Researcher: The site has an aspartate in a loop, just past a helix with several hydrophobic side chains. It belongs to our target, a bacterial DUF1841 family protein: MSDSKKRNPQKPYKGVSSALVEGEHSPALQAVLLEAVDNQIAHLNPPEVKATFDRLRSEGFSEEDARRLIGAILVSEVFDILKNDEPYNEARYVAALNRLPKMPWD

The starting binder is this nanobody, numbered sequentially rather than by an antibody scheme: DVQLQASGGGSVQAGGSLRLSCVASQNISGIKQVGWYRQVPGSQRERVALILLTMTFYAGSVEGRFTISRDNAKNSIYLQMNNLKPEDSAVYYCRAWDENDYWGQGTQVTVSS

Predicted structure:
């Protein structure tokens, strides 16, 4: 791990407007969410993201597909937080991750 | 039991910069949702910037000009405000939020044309 990247907010990546989150599949939002998934994996925050990534890889999903599946769960959590000004619910996020590749709407 | 102390406000001319700081009285590294809000008298408080996990989100009016960051070793949350405009004038509040909701006391930012 490079020393310049140990501090999570040291060099923040470009954020997105809260209004763009409502378009869950916009290219700008997708890029932010995929980068967020990579950061969660790298920093084990929460550690269940890396565990889920590794599990999906062992089940035959490509790296890209595993990242996109996790990203879809993350966008759902972010949407609720931003739309409703709700607290982050880690237990709900983790529960949804554990059910992948089955999505919450299935 | 967590107290947030906001500082760094002041008066600047349009186009100027300010850096707001928010220091927590206790360790907040486990709080994964922190942000800055602002309020103009007579209006509702609006979310300006948010860190959620490792992601950052900004109000459209400040995107590209403001940067939120945090330093967990210093129990601090920051807002770097560049290219300030008169409409950015407000009281700015920091927030740290999980099952408990903690707010700073606010720091005034005044931008003159």
């Amino acid at each position: 791990m490079s020393d310049s990247k140990k501090r999570n907010p040291q060099k923040p990546y470009k954020g997105v407007s809260s209004a763009l989150v409502e378009g869950e599949h916009s290219p700008a939002l997708q890029a932010v969410l995929l980068e967020a998934v990579d950061n969660q994996i790298a920093h084990l925050n929460p550690p269940e993201v890396k565990a889920t990534f590794d599990r999906l890889r062992s089940e035959g999903f490509s790296e890209e597909d595993a990242r996109r599946l996790i990203g879809a769960i993350l966008v759902s959590e972010v949407f609720d937080i931003l739309k409703n000004d709700e607290p982050y619910n880690e237990a709900r996020y983790v529960a949804a991750l554990n059910r992948l590749p089955k999505m919450p709407w299935d | 039991d967590v107290q947030l102390q906001a500082s760094g406000g002041g008066s600047v001319q349009a186009g100027g910069s300010l850096r707001l700081s928010c220091v927590a009285s206790q360790n907040i590294s486990g709080i994964k949702q922190v942000g800055w809000y602002r309020q103009v008298p007579g209006s509702q408080r609006e979310r300006v910037a948010l860190i959620l996990l490792t992601m950052t989100f900004y109000a459209g009016s400040v995107e590209g000009r403001f940067t939120i960051s945090r330093d967990n070793a210093k129990n601090s949350i920051y807002l770097q405000m560049n290219n300030l405009k008169p409409e950015d004038s407000a009281v700015y509040y920091c927030r740290a939020w999980d099952e408990n909701d903690y707010w700073g006391q606010g720091t005034q930012v005044t931008v003159s044309s």

Modeller: That aspartate is target Asp85, and it meets binder Tyr37, Arg47 and Arg95. The binder's CDR2 covers target Val78, Ile81 and Leu82 and pairs with the strand around Val16. All structures and binding effects here are computed, so experiments might disagree.

Researcher: The first trial is W97L, in CDR3. What happens?

Modeller: Predicted affinity increases greatly. Tryptophan lies against target Asp85, Glu86 and Pro87, whereas leucine touches only Pro87. A compact hydrophobic group may fit this loop more comfortably. This becomes the reference, the best design so far, on which the next swap is made.

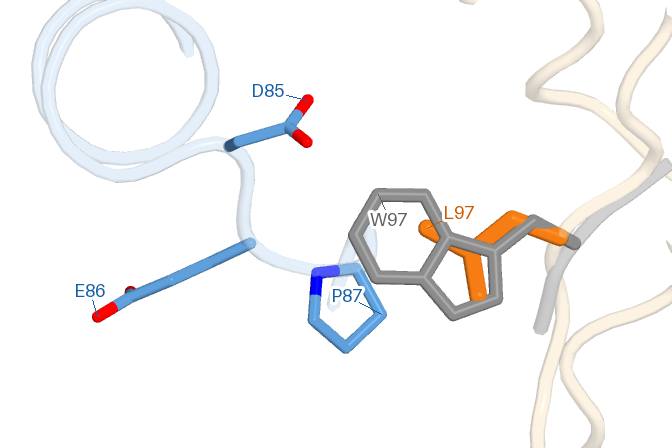
W97L beside target Asp85, Glu86 and Pro87, with the old side chain gray, the new one orange and target residues blue. Each close-up shows one of several predicted models, with close polar atoms joined by dashes; some don't hold up in repeat predictions, and the text doesn't count them.

Researcher: And R95Y, also in CDR3?

Modeller: The binder is far less likely to bind, by the model. Arginine forms a salt bridge with target Asp85, which neutral tyrosine cannot replace, and no reliable pose emerges. Arg95 stays.

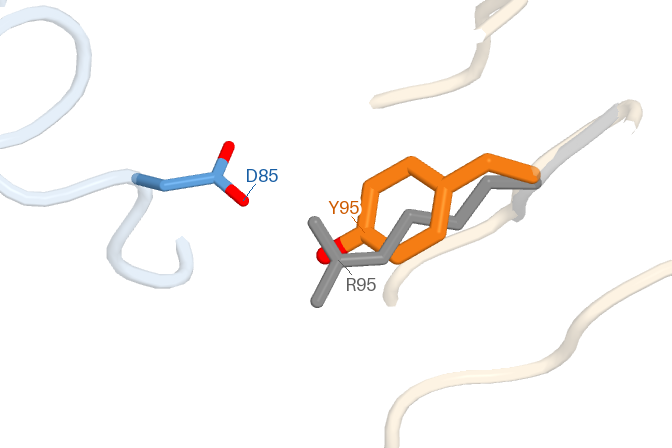
R95Y overlaid on the earlier pose, with target Asp85.

Researcher: What about F57Y, in CDR2?

Modeller: Predicted binding is weaker, so Phe57 remains. Phenylalanine nestles among target Val16, Val21, Val78 and Leu82; tyrosine keeps only Leu82. Binder Thr56 also loses its hydrogen bonds to target Gly15 and Val16. The added hydroxyl probably suits this nonpolar pocket poorly.

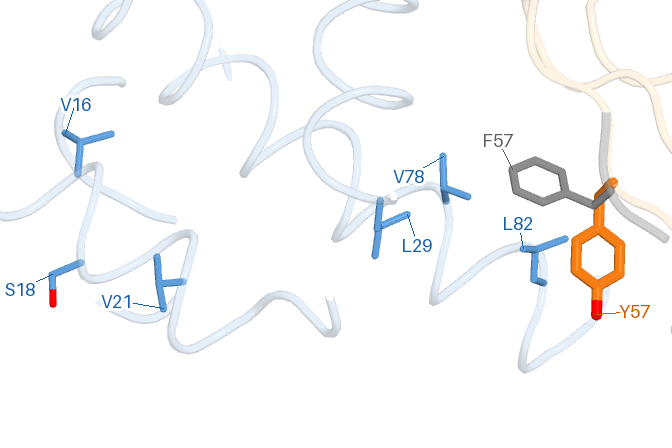
F57Y with target Val16, Val21, Val78 and Leu82.

Researcher: How does L97D fare?

Modeller: It is predicted to be strongly deleterious. Leucine rests on target Pro87, but with aspartate the model cannot place the binder with confidence. A negative charge near target Asp85 and Glu86 is plausibly repelled. Leu97 stays.

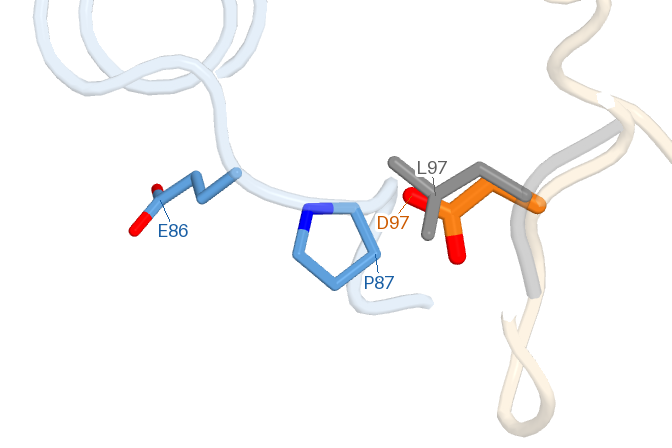
L97D near target Glu86 and Pro87.

Researcher: What does L52M do in CDR2?

Modeller: Predicted affinity is much lower, and the reference stands. Leucine touches target Val78, Ile81 and Tyr88, while methionine reaches only the first two. Both are hydrophobic, so leucine's branched shape may be what matters.

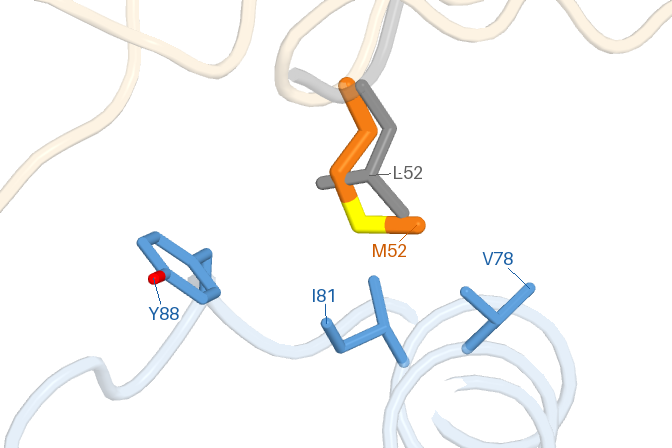
L52M with target Val78, Ile81 and Tyr88.

Researcher: And T56L, further along CDR2?

Modeller: Predicted binding is stronger. Threonine hydrogen-bonds to the backbone of target Tyr13 and Gly15. Leucine gives up those bonds and leans on Tyr13, while the backbone pairing with Val16 survives. Nonpolar contact with the tyrosine seems to repay the loss. Leu56 joins the reference.

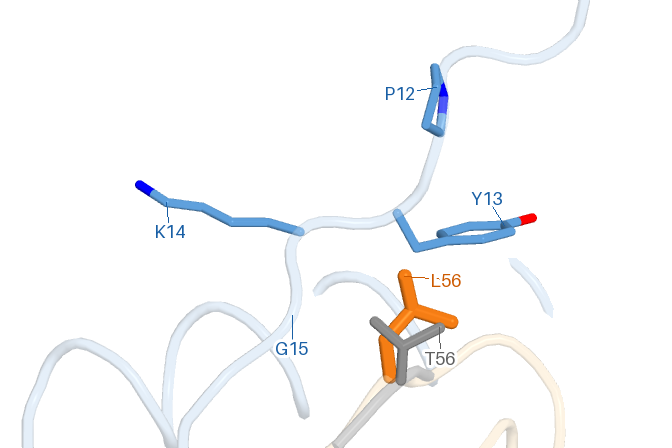
T56L beside target Tyr13, Lys14 and Gly15.

Researcher: With Leu56 in place, what comes of L52M?

Modeller: Predicted affinity again decreases sharply. Methionine holds target Val78 and Ile81 and misses Tyr88, just as before. Leu52 is retained.

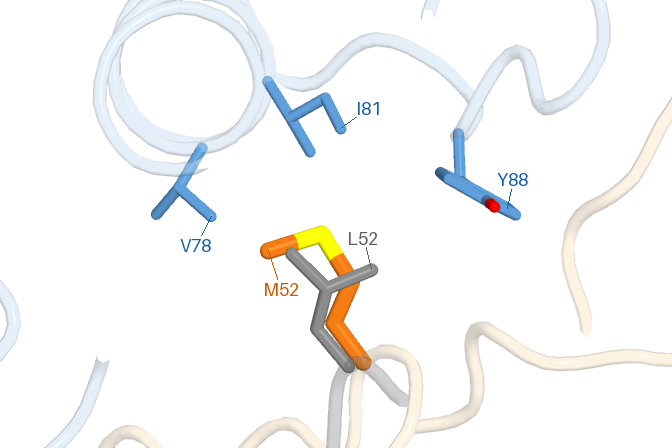
L52M in the Leu56 design, with target Val78, Ile81 and Tyr88.

Researcher: This trial combines Q33N in CDR1 with T54D and Y58W in CDR2. What is the result?

Modeller: The set is predicted to be beneficial, and all three enter the reference. Binder Asn33 keeps glutamine's hydrogen bond to the target Glu86 backbone but loses Pro87 and Tyr88. Position 54 moves from target Asn39 to Tyr13, where aspartate makes a hydrogen bond. Trp58 preserves tyrosine's backbone pairing and spreads its larger ring from target Gly15 onto Val16 and Ser17.

Elsewhere, binder Leu56 gains a backbone bond to target Lys14 and binder Leu52 reaches Leu82, while binder Lys32 lets go of Asn45 and Glu90. A closer grip along the strand may explain the gain, but no single swap can take the credit.

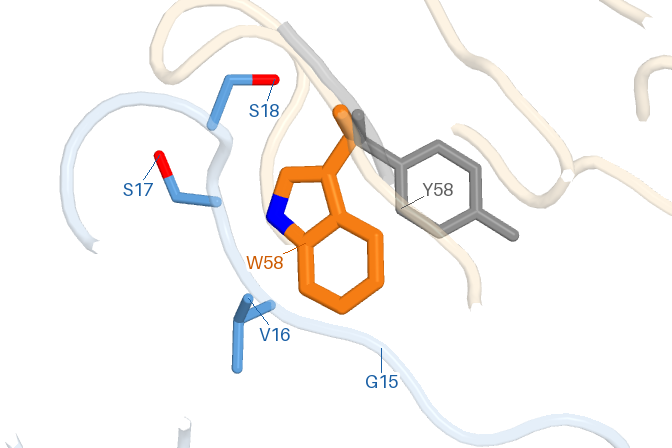
Y58W along target Gly15, Val16, Ser17 and Ser18.

Researcher: What about L50Y, at the start of CDR2?

Modeller: Predicted affinity is essentially unchanged. Leucine only grazes target Leu82; tyrosine sits against it, and binder Asn33 picks up target Pro87 and the Tyr88 backbone. The extra contacts bring no clear benefit, so the reference keeps Leu50.

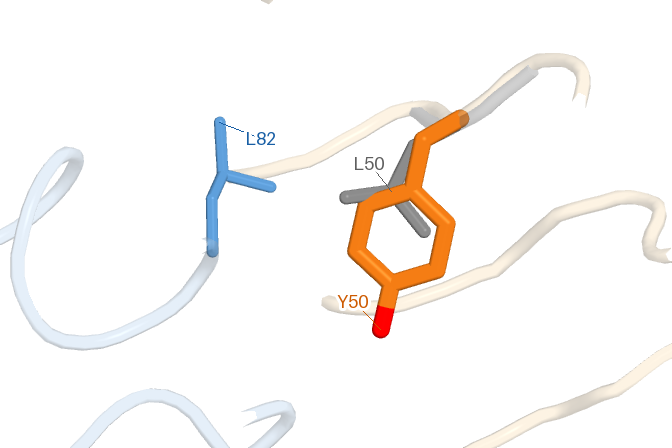
L50Y next to target Leu82.

Researcher: And F57W together with R95H and L97F?

Modeller: By the model, that design is much less likely to bind, and it is dropped. The pose shifts, and Trp57 retains only target Leu82 from phenylalanine's pocket. His95 loses the Asp85 salt bridge, Phe97 leaves Glu86 and Pro87, and binder Tyr37 no longer bonds to Asp85. With several anchors disturbed, the blame cannot be divided.

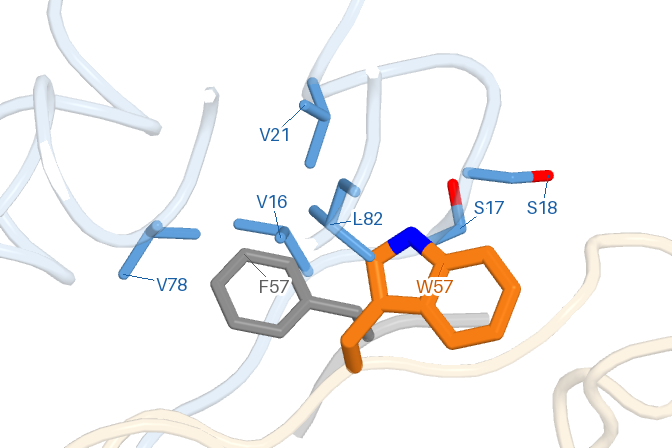
F57W with target Val16, Val21, Val78 and Leu82.

Researcher: What does D54N do by itself?

Modeller: That swap is predicted to be neutral. Aspartate hydrogen-bonds to target Tyr13, whereas asparagine just brushes Tyr13 and Lys14. Neither the charge nor that bond seems essential, though Asp54 remains in the reference.

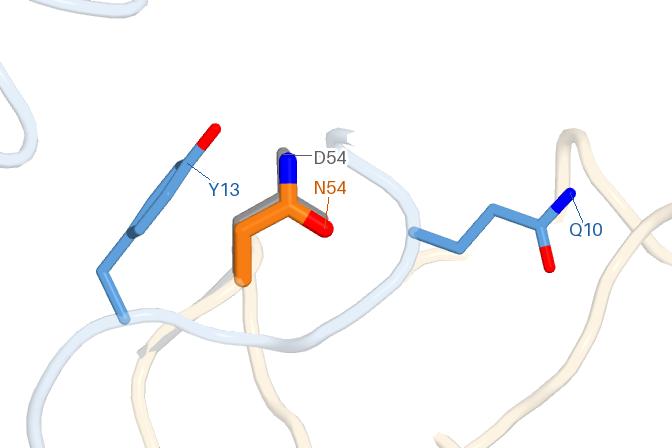
D54N near target Gln10 and Tyr13.

Researcher: How about K32Y in CDR1, with I51M and F57M in CDR2?

Modeller: Predicted binding is far weaker, so none is kept. The binder adopts a different pose. Position 32 moves from target Tyr88 to Phe79, position 51 loses Tyr13, and Met57 lands on Arg68 and Ala72, away from phenylalanine's pocket. Losing that aromatic anchor could contribute, but this trial does not isolate it.

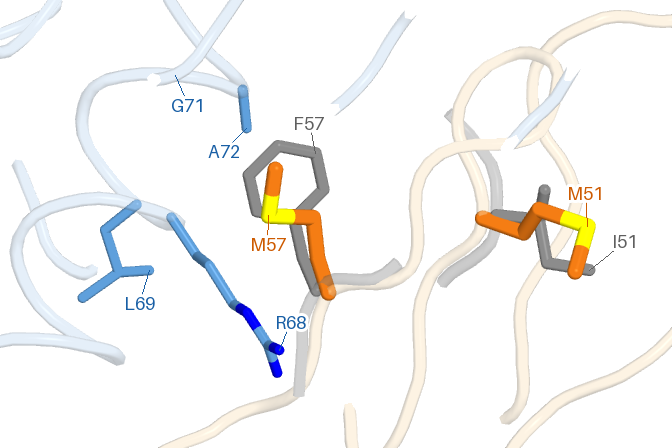
F57M and I51M, with the old binder overlaid on the new pose, near target Arg68 and Ala72.

Researcher: What follows from L50F, L52P and L53I, all in CDR2?

Modeller: A large decrease in predicted affinity, and the reference holds. Leu50 skims target Leu82, Leu52 covers Val78, Ile81 and Leu82, and Leu53 touches Tyr88. The variant has no trustworthy pose to compare. Proline may distort the loop, although the other swaps could share the blame.

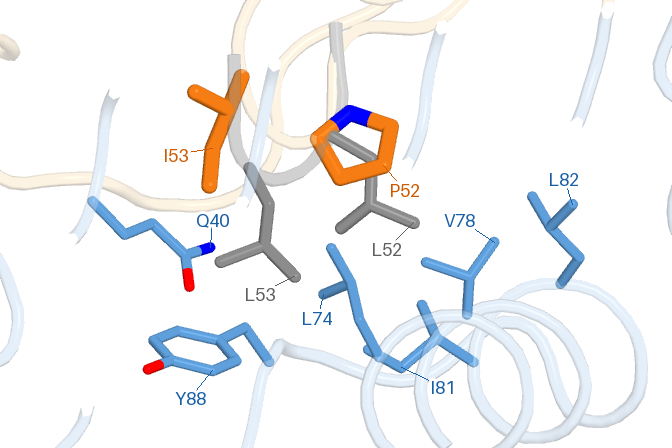
L53I and L52P overlaid on the earlier pose, with target Val78, Ile81, Leu82 and Tyr88.

Researcher: And D54S, W58Y and L97M?

Modeller: Together they are predicted to be highly deleterious and are not carried forward. Met97 keeps leucine's contacts, but the pose shifts and Ser54 loses target Tyr13. Tyr58 touches target Pro12 instead of pairing with Val16 and Ser18, and binder Leu56 releases Lys14. Tyrosine pairs well in the starting design, so the disruption may depend on the combination.

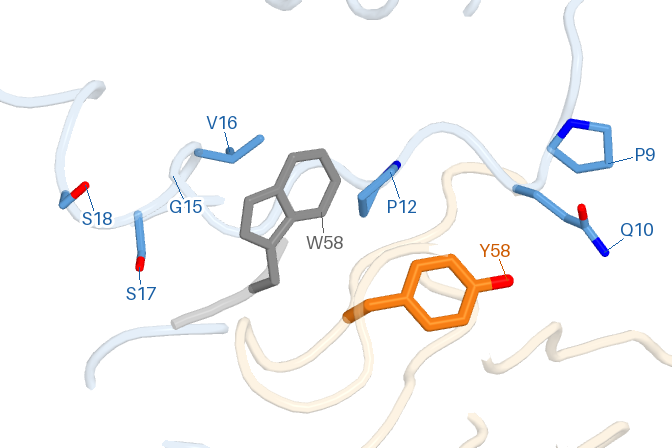
W58Y with target Pro12 and the stretch from Gly15 to Ser18.

Researcher: What about L53V with L97I and D98R?

Modeller: Predicted affinity is far lower, so the reference is unchanged. Val53 still touches target Tyr88, Ile97 keeps Pro87 but loses Glu86, and CDR3 position 98 hardly reaches Pro87 with either side chain. Nearby, binder Leu52 trades target Leu82 for Tyr88. These modest rearrangements do not explain so large a drop.

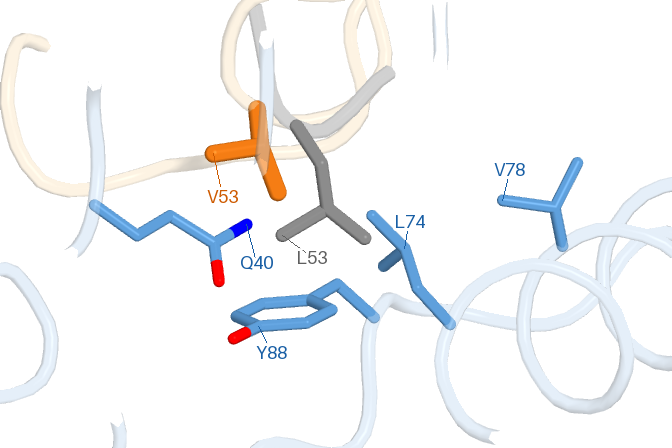
L53V with target Gln40, Leu74, Val78 and Tyr88.

Researcher: And L53P alone?

Modeller: The model makes it much less likely to bind. Proline touches target Tyr88 as leucine does, but binder Leu52 loses Val78 and Leu82, and binder Tyr37 loses its bond to Asp85. Proline's constrained backbone probably pulls neighbours out of position. Leu53 stays.

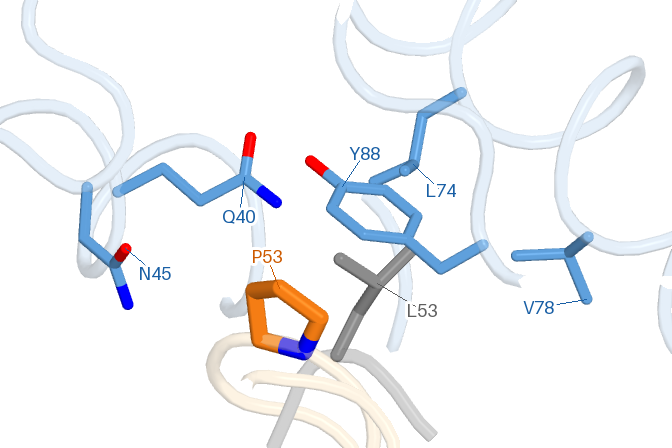
L53P with target Leu74, Val78 and Tyr88.

Researcher: How does R95N fare?

Modeller: Predicted binding is much weaker, and Arg95 is kept. Asparagine is short and uncharged, so it cannot reproduce the salt bridge to target Asp85, and the pose becomes uncertain. Along with the tyrosine result, this suggests a need for a long, positive side chain.

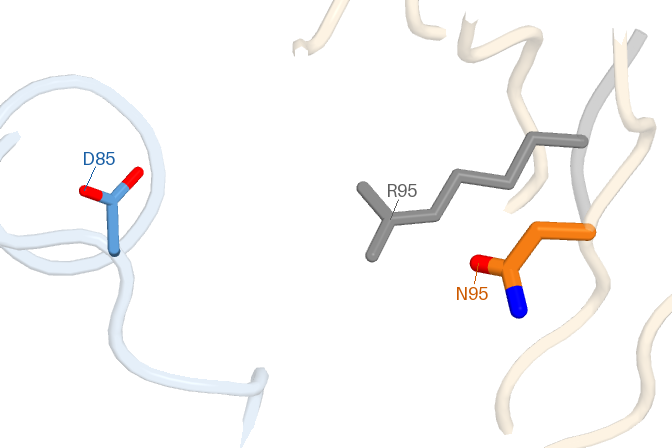
R95N near target Asp85.

Researcher: And L97T?

Modeller: Predicted affinity decreases, so Leu97 remains. Leucine now covers target Glu86 and Pro87, while threonine touches only Pro87. Binder Lys32 regains its hydrogen bond to target Asn45, but that apparently does not make up for a smaller, more polar group here.

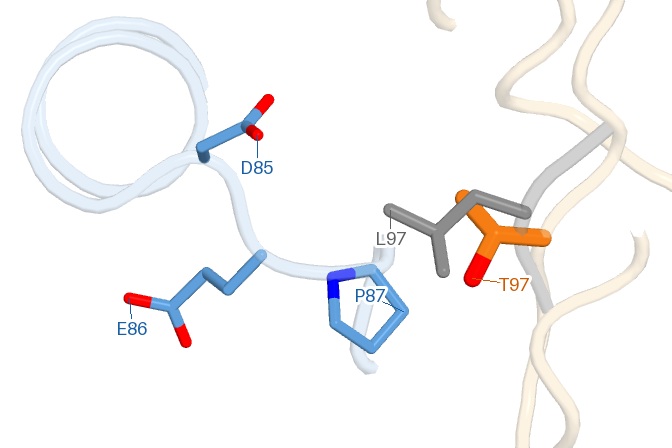
L97T beside target Asp85, Glu86 and Pro87.

Researcher: Which design comes out best overall?

Modeller: The one carrying Q33N, T54D, T56L, Y58W and W97L. Its modelled interface is confident, and its predicted affinity is far higher than at the start. Its sequence is: DVQLQASGGGSVQAGGSLRLSCVASQNISGIKNVGWYRQVPGSQRERVALILLDMLFWAGSVEGRFTISRDNAKNSIYLQMNNLKPEDSAVYYCRALDENDYWGQGTQVTVSS

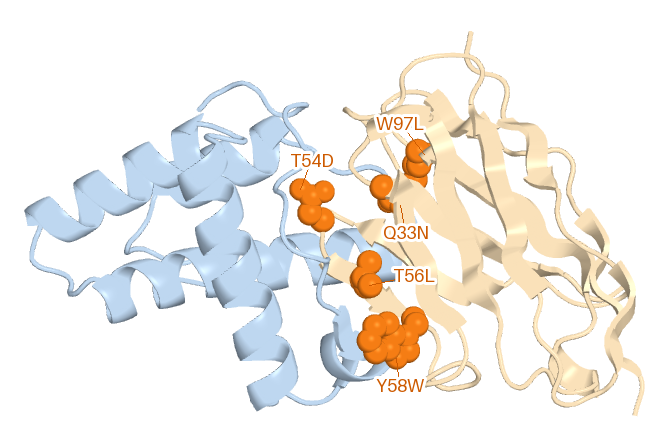
The final complex, with the target pale blue, the binder pale orange and side chains that differ from the start as orange spheres.

Researcher: So what does this target want from a binder?

Modeller: The predictions favor arginine at binder position 95, joining framework Arg47 and Tyr37 around target Asp85. They favor phenylalanine at 57 in the nonpolar pocket, leucine at 52 against the helix, and leucine at 97 on Pro87. Along the target strand, they favor intact backbone pairing, with leucine at 56 beside Tyr13 and an aromatic at 58, where tryptophan is supported only as part of a combination.

Binder positions 50 and 54 appear to tolerate some change. The predictions argue against removing the charge at 95, adding a hydroxyl at 57, and placing methionine at 52 or proline at 53. At 97, they disfavor bulky tryptophan, polar threonine and especially a negative charge.